A binder at this site must cover a patch of beta strands and loops where greasy side chains lie among polar ones. Burying the greasy groups is favorable, but burying a polar group without a partner carries a cost. The target is a cupin domain-containing protein from Zoogloea, and the binder is a helical minibinder of 67 residues.

Target sequence: MRRLILQATLIALATAGHAQAGDVAEPSPVMEAPLATLAEEPFAGPVPILPDAFKWTAPPDMPTLEAAWILGSEKDAGPYVLRIRLAEGGRVGVHTHPEDRVTSVLSGTLYVGFGTVFDETRVHAVPAGAVYLAPADQPHYVWAKDGDVEYQENGFGPTGTHFNPR

Starting binder: SEADRYFRRELRRMKRRARRAKAEGDAEGLREIRRAALLLMVEFFNNGALTFEHYQLMRDFHKEISR

Predicted starting complex, target first:
């Protein structure tokens, strides 16, 4: 985790603000301590992580799936960013995670079902641009029914995947 | 920047809410705060606005509320 953060190349990017409000003076010493550490870095702006830096891996028992940890890792506590490619026809069977996950579909359409049995008739289409939450410990499954799909998963680790929950 | 000020403001609000929820034993409230934190991270990461300081601050916050 900490090494991944430090490996990020810093490039200042224009950012979109949602709203402005006056600061509430709560816990300023915590915020200032990270800013003091920033003196060791080239800039304090956003950090783009470009696609050519992603380390894609393919589990041998899931030939239709590739995954890349962009930030964080499976075992480390704290926020993570995971990218997944699922080839056309690929499935991830019924499973759970110990933490809430938010999934953002980046390209293609991900078909998602909730329940303890993979049911092709009860999936919901999640097209590119759409987002869904899989609550902690809730069984779900996914399917690249209509072609390749790439999606991003976010959560707070540590995480794991428990297939065929009872 | 405006995005950075927004992130820090929202994180401060979540910290206050989390301290209150912990003091009251409000497990549901803590779960809701973790989800709000996750959505803030998603928003900032997906829009290219997340800095490594934002990441570090959120990791520290998550560690604090998981204690």
């Amino acid at each position: 985790m900490r090494r991944l953060i430090l490996q990020a190349t810093l490039i200042a990017l224009a950012t979109a603000g949602h709203a402005q409000a006056g600061d509430v003076a709560e816990p300023s010493p915590v915020m200032e301590a990270p800013l003091a550490t920033l003196a060791e870095e080239p800039f304090a702006g956003p950090v783009p992580i470009l696609p050519d830096a992603f380390k894609w891996t393919a589990p041998p028992d899931m030939p239709t799936l590739e995954a890349a940890w962009i930030l964080g890792s499976e075992k480390d506590a704290g926020p993570y960013v995971l990218r997944i490619r699922l080839a056309e026809g690929g499935r991830v069977g019924v499973h759970t995670h110990p933490e809430d996950r938010v999934t953002s579909v980046l390209s293609g359409t991900l078909y998602v079902g909730f329940g303890t049995v993979f049911d092709e008739t009860r999936v919901h289409a999640v097209p590119a641009g759409a987002v869904y939450l899989a609550p902690a410990d809730q069984p779900h499954y996914v399917w690249a029914k209509d072609g390749d799909v790439e999606y991003q998963e976010n959560g707070f680790g540590p995480t794991g995947t428990h297939f065929n929950p009872r | 920047s405006e995005a950075d000020r927004y992130f820090r403001r929202e994180l401060r609000r979540m910290k206050r809410r989390a301290r209150r929820a912990k003091a009251e034993g409000d497990a549901e409230g803590l779960r809701e705060i973790r989800r709000a934190a996750l959505l803030l991270m998603v928003e900032f990461f997906n829009n290219g606005a997340l800095t490594f300081e934002h990441y570090q601050l959120m990791r520290d916050f998550h560690k604090e509320i998981s204690r």

The binder meets the target with helix 2, helix 3 and the loop between them. Each mutant is made from the running best, initially the starting binder, and compared with it. All structures and binding outcomes here are computed, not measured.

## Mutant 1

Q: Is N46A+H62R predicted to weaken or strengthen binding?

A: It weakens binding greatly, and the model cannot place the binder reliably. Binder N46, in helix 2, hydrogen-bonds to target S104 and Q152, which alanine's side chain cannot do. In helix 3, H62 rests against target F156, and arginine is longer and charged. Either change could be responsible.

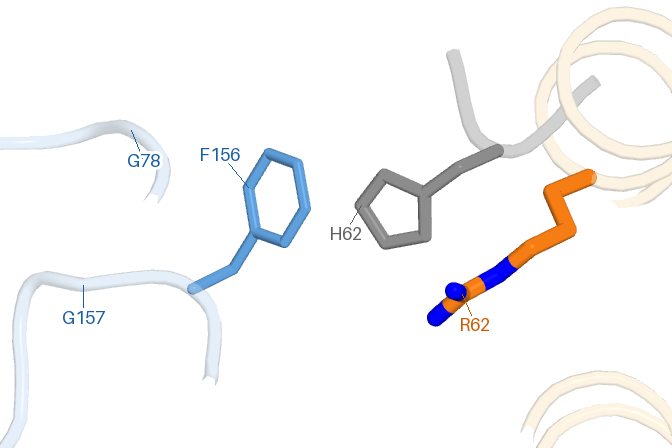
H62R near target G78, F156 and G157, with the old side chain gray, the new one orange and target residues blue. The close-ups each come from a single predicted structure, whose polar contacts are dashed; the text follows the consensus of the predictions, so the two can differ.

## Mutant 2

Q: Does M41H+F52Q make the modelled association less stable?

A: No, stability is similar. Binder H41, in helix 2, touches target P79 as methionine does. In helix 3, Q52 trades phenylalanine's contact with target L38 for hydrogen bonds to the backbone of target A39 and E41. The binder shifts, and its R59 gains a salt bridge to target D76. Gains and losses may cancel; neither change is kept.

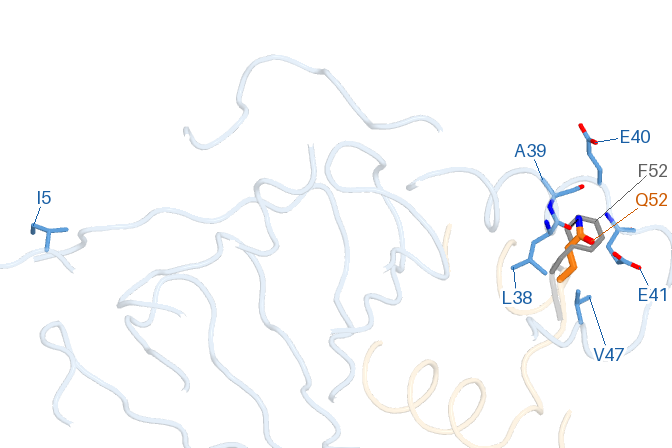
F52Q near target L38, A39 and E41.

## Mutant 3

Q: What does L57M do to predicted binding?

A: Nothing notable. Neither hydrophobic side chain at this helix 3 position keeps a hold on the target, although the binder moves.

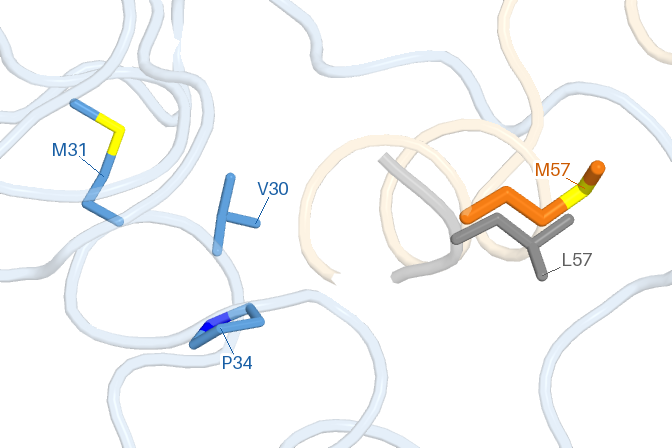
L57M with target V30, M31 and P34.

## Mutant 4

Q: Does E2N compromise predicted binding relative to the running best?

A: No, it matches it. The change removes a negative charge from the start of helix 1, where neither residue makes lasting contact with the target.

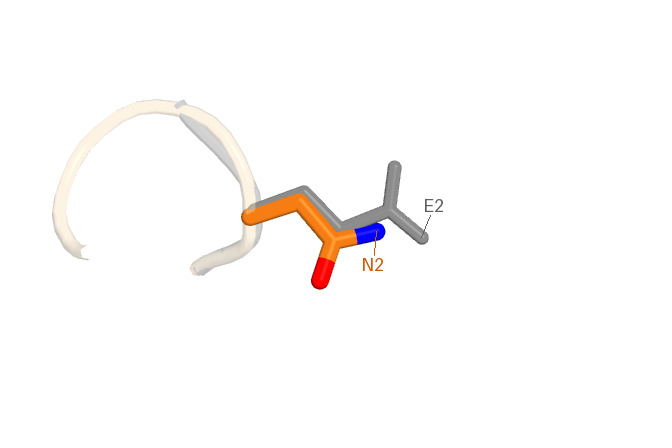
E2N, with the old binder laid onto the new pose and no target residue close enough to draw.

## Mutant 5

Q: Is E53R expected to weaken or strengthen binding?

A: Neither; binding holds. Binder position 53, in helix 3, has no regular target partner before or after, which probably explains why reversing its charge matters so little.

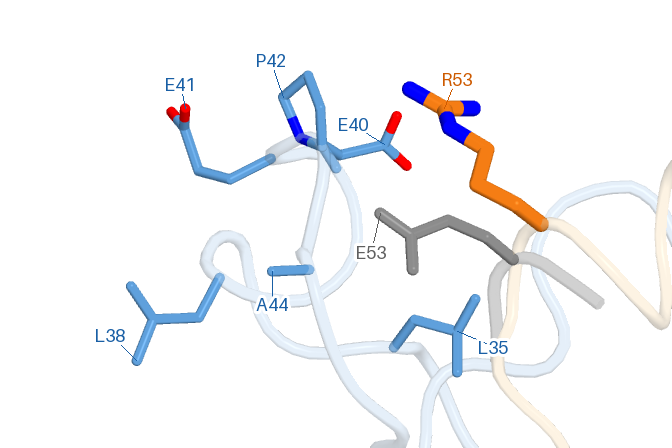
E53R with target E40, E41 and P42.

## Mutant 6

Q: Does R5S make the computed association less stable?

A: No, it stays roughly level. The long, positive arginine in helix 1 has no persistent target contact to lose, and the small serine adds none.

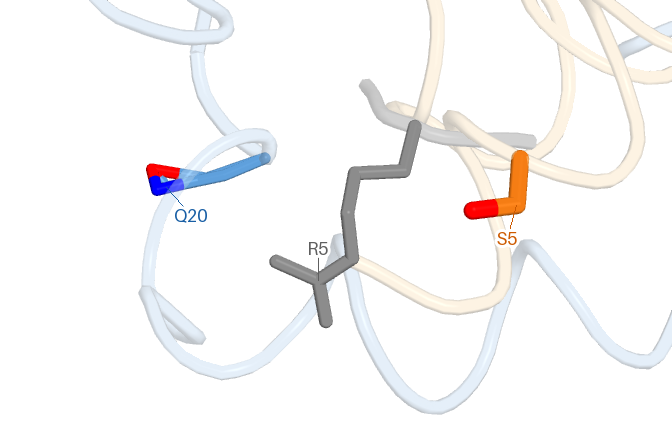
R5S with target Q20.

## Mutant 7

Q: What does E2K do to modelled binding?

A: It makes little difference. As the binder resettles, its K2 reaches target P29 and forms a salt bridge with target E32. Exposed ion pairs compete with water and often contribute little, which may apply here. The starting binder remains the running best.

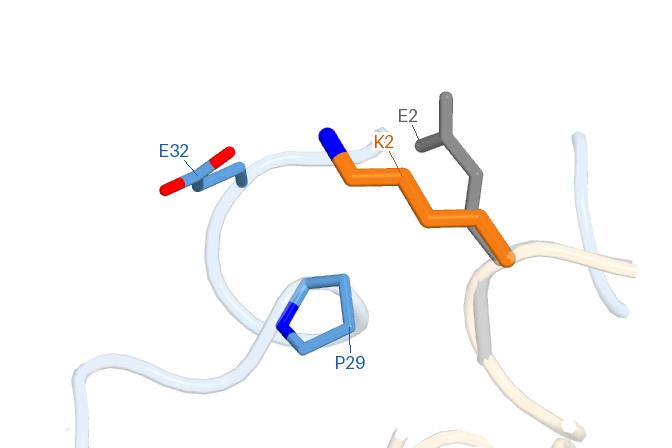
E2K near target P29 and E32, with the old binder laid onto the new pose.

## Mutant 8

Q: Does A49L+Y55F compromise predicted binding?

A: No, it improves it. Binder position 49, in the loop, only grazes target P46 as alanine or leucine. In helix 3, F55 keeps tyrosine's contacts with target L71 and P79 while the binder shifts. Dropping the hydroxyl may suit these nonpolar neighbors, but the contacts do not reveal which change helps. Both enter the running best.

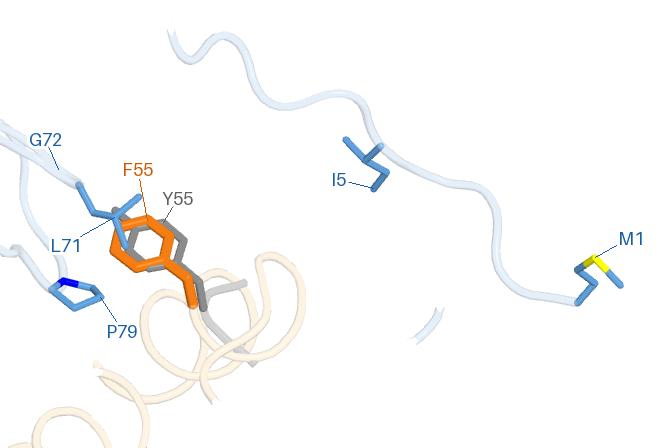
Y55F near target L71, G72 and P79.

## Mutant 9

Q: Is Q56F+M58F predicted to weaken or strengthen binding?

A: It weakens binding sharply. Both changes are in helix 3. Binder position 56 stays out of regular contact, while F58 meets target P79 and F156 as methionine does. The binder moves, however, and its R34 loses target F156. A rigid ring may fit less well than flexible methionine, though Q56F could also contribute.

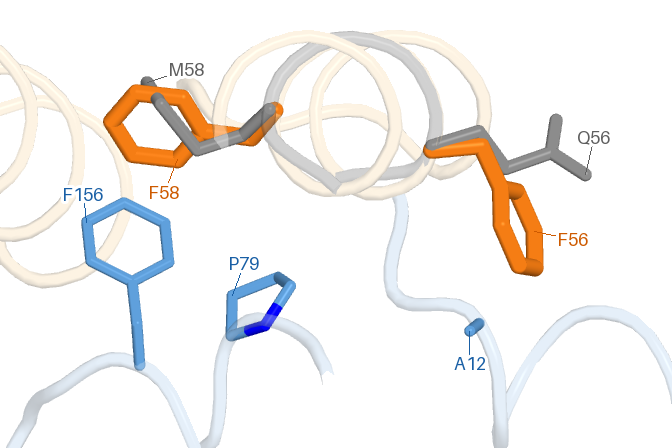
Q56F+M58F with target A12, P79 and F156, the old binder laid onto the new pose.

## Mutant 10

Q: Does H62F make the modelled association less stable?

A: Yes, much less. Binder F62 retains target F156 and touches target A77 instead of G78. Along helix 2, binder R34, R35 and L39 lose their packing against target F156, D100 and V102, respectively. The larger, nonpolar ring seems to reposition the binder at the expense of its other contacts.

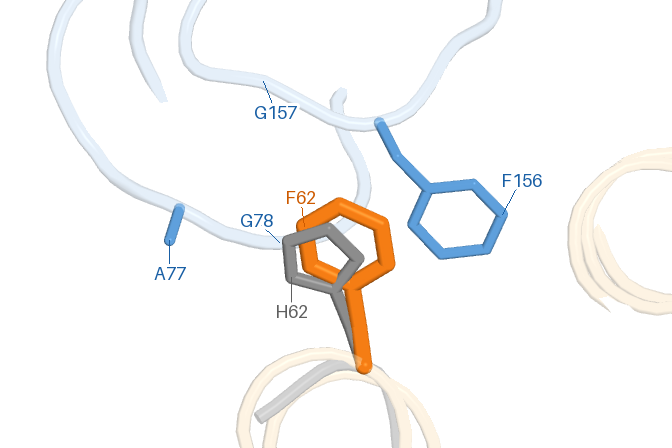
H62F near target A77, G78 and F156, with the old binder laid onto the new pose.

## Mutant 11

Q: What does M41R+M58Y do to predicted binding?

A: It weakens it severely, leaving no trustworthy bound arrangement. Both binder methionines lie against target P79, and M58 also meets target F156. Putting a charge and a bulky, hydroxyl-bearing ring against this nonpolar surface is plausibly costly, but their effects cannot be separated.

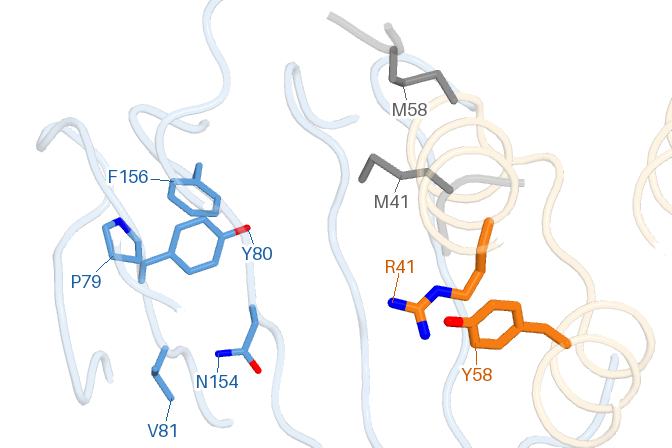
M41R+M58Y near target P79, V81 and F156.

## Mutant 12

Q: Does F55Q compromise computed binding relative to the running best?

A: Yes, it does. Binder Q55 still reaches target L71 but loses target P79. Tyrosine and phenylalanine each span both, suggesting that a broad ring covers this patch better than a slender polar side chain. F55 stays.

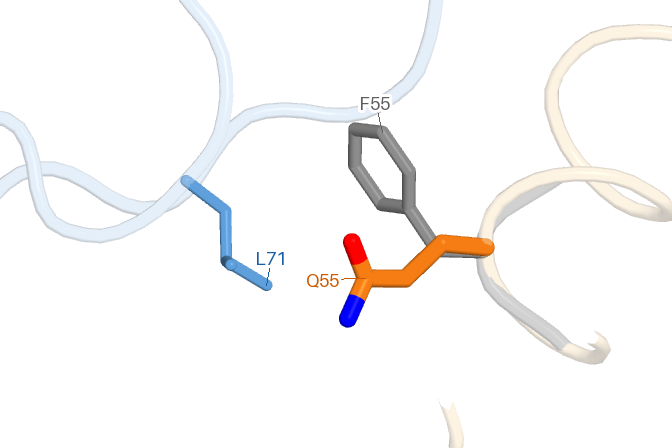
F55Q beside target L71, with the old binder laid onto the new pose.

## Mutant 13

Q: Is R35N+L38W expected to weaken or strengthen binding?

A: It weakens binding greatly, and no dependable placement emerges. In helix 2, binder R35 forms a salt bridge with target D100 and leans on target L133, while binder L38 nestles among target V102, N154, G155 and F156. Neutral asparagine cannot keep the ion pair, and tryptophan may overfill the leucine's space. Either could explain the loss.

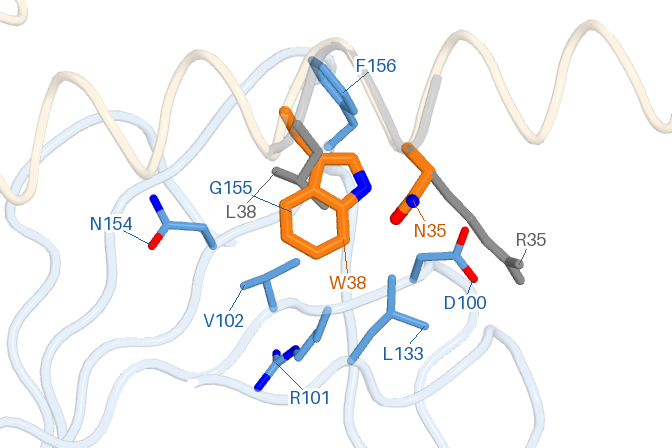
R35N+L38W near target D100, V102, L133 and F156, with the mutant laid onto the earlier design's pose.

## Mutant 14

Q: Does E53K make the predicted association less stable?

A: No, stability barely changes. Like glutamate and arginine at this binder position, lysine finds no lasting target partner. The change is not kept.

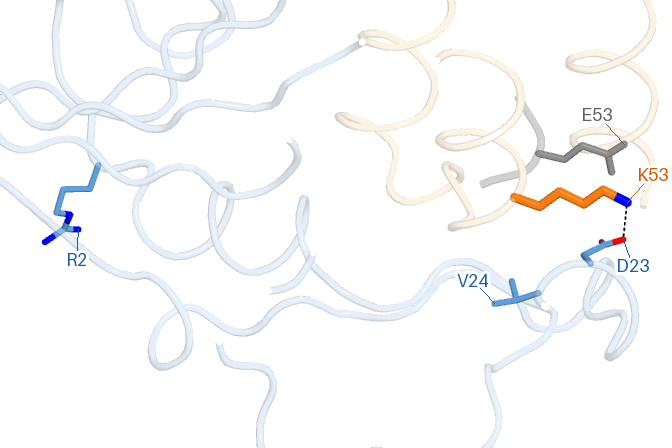
E53K with target R2, D23 and V24.

## Mutant 15

Q: What does M41F do to modelled binding?

A: It strengthens it. Binder F41 keeps target P79 and also reaches target V81, with a shift in the binder's placement. The broad nonpolar ring probably covers this surface more fully than methionine; histidine, in mutant 2, reaches only P79. M41F joins the running best.

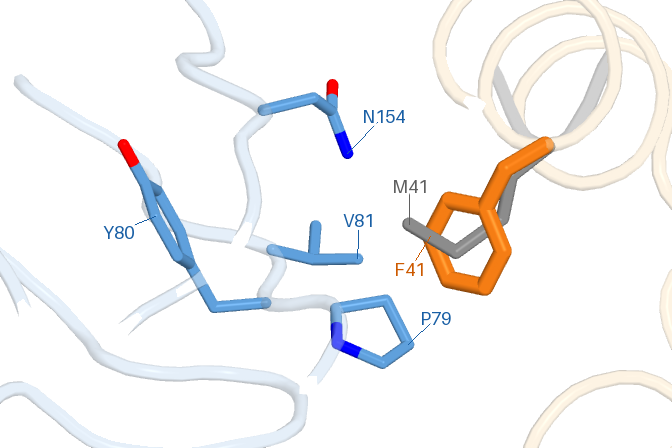
M41F near target P79, Y80, V81 and N154.

## Mutant 16

Q: Does H62F+E64D compromise predicted binding?

A: Yes, binding is weaker. Binder F62 again touches target A77 and F156, and binder R34 again loses target F156. New contacts from binder A37 to target F156 and binder L38 to target D100 evidently do not compensate. Position 64, in helix 3, has no regular target contact with either acid, so H62F is the likelier cause, in line with mutant 10. Neither change is kept.

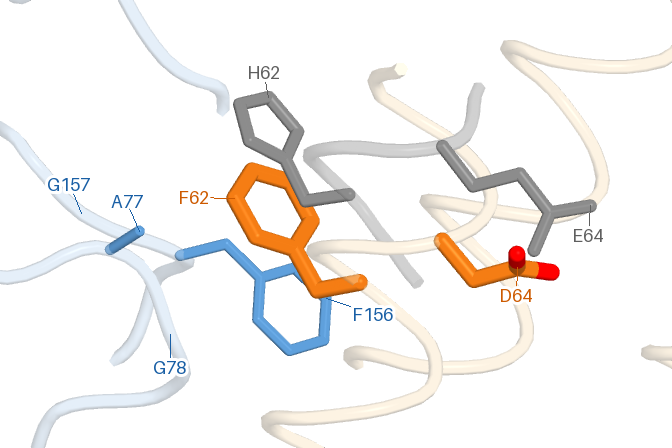
H62F+E64D, with target A77, G78, F156 and G157 drawn.

## What the predictions favor

The best design overall is mutant 15, carrying M41F+A49L+Y55F. Its interface is modelled with confidence, and its predicted binding is far better than the starting binder's.

Final binder: SEADRYFRRELRRMKRRARRAKAEGDAEGLREIRRAALLLFVEFFNNGLLTFEHFQLMRDFHKEISR

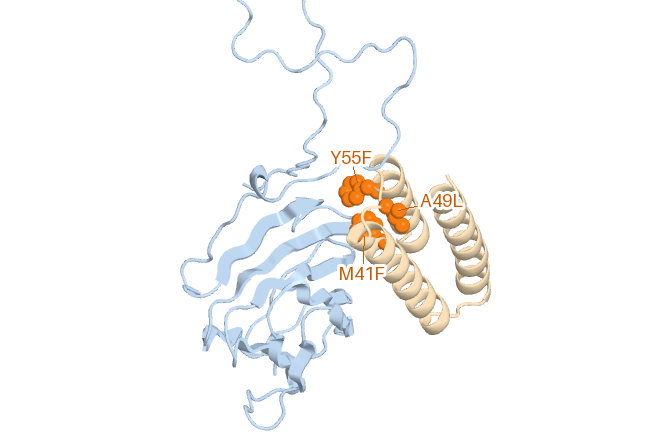
The final complex, with the target pale blue, the binder pale orange and the side chains that differ from the start as orange spheres.

The predictions favor nonpolar cover over target L71, P79 and V81. Phenylalanine at binder position 41 has the most direct support, and a ring at 55 does better than glutamine. Binder F45 and V42, never varied, extend that cover toward target Q152 and V102.

They also favor keeping binder L38 near target V102 and F156, flexible M58 between target P79 and F156, and the matched polar groups: binder R35 with target D100, and binder N46 with target S104 and Q152. These binder residues are changed only alongside others, so their individual importance is inferred.

At binder position 62, histidine is preferred, and phenylalanine is to be avoided despite the neighboring ring of target F156. Extra bulk at 38 or 58 and a charge at 41 are also suspect. The changes tried at binder positions 2, 5, 53 and 57 offer little predicted gain, even when one adds a salt bridge.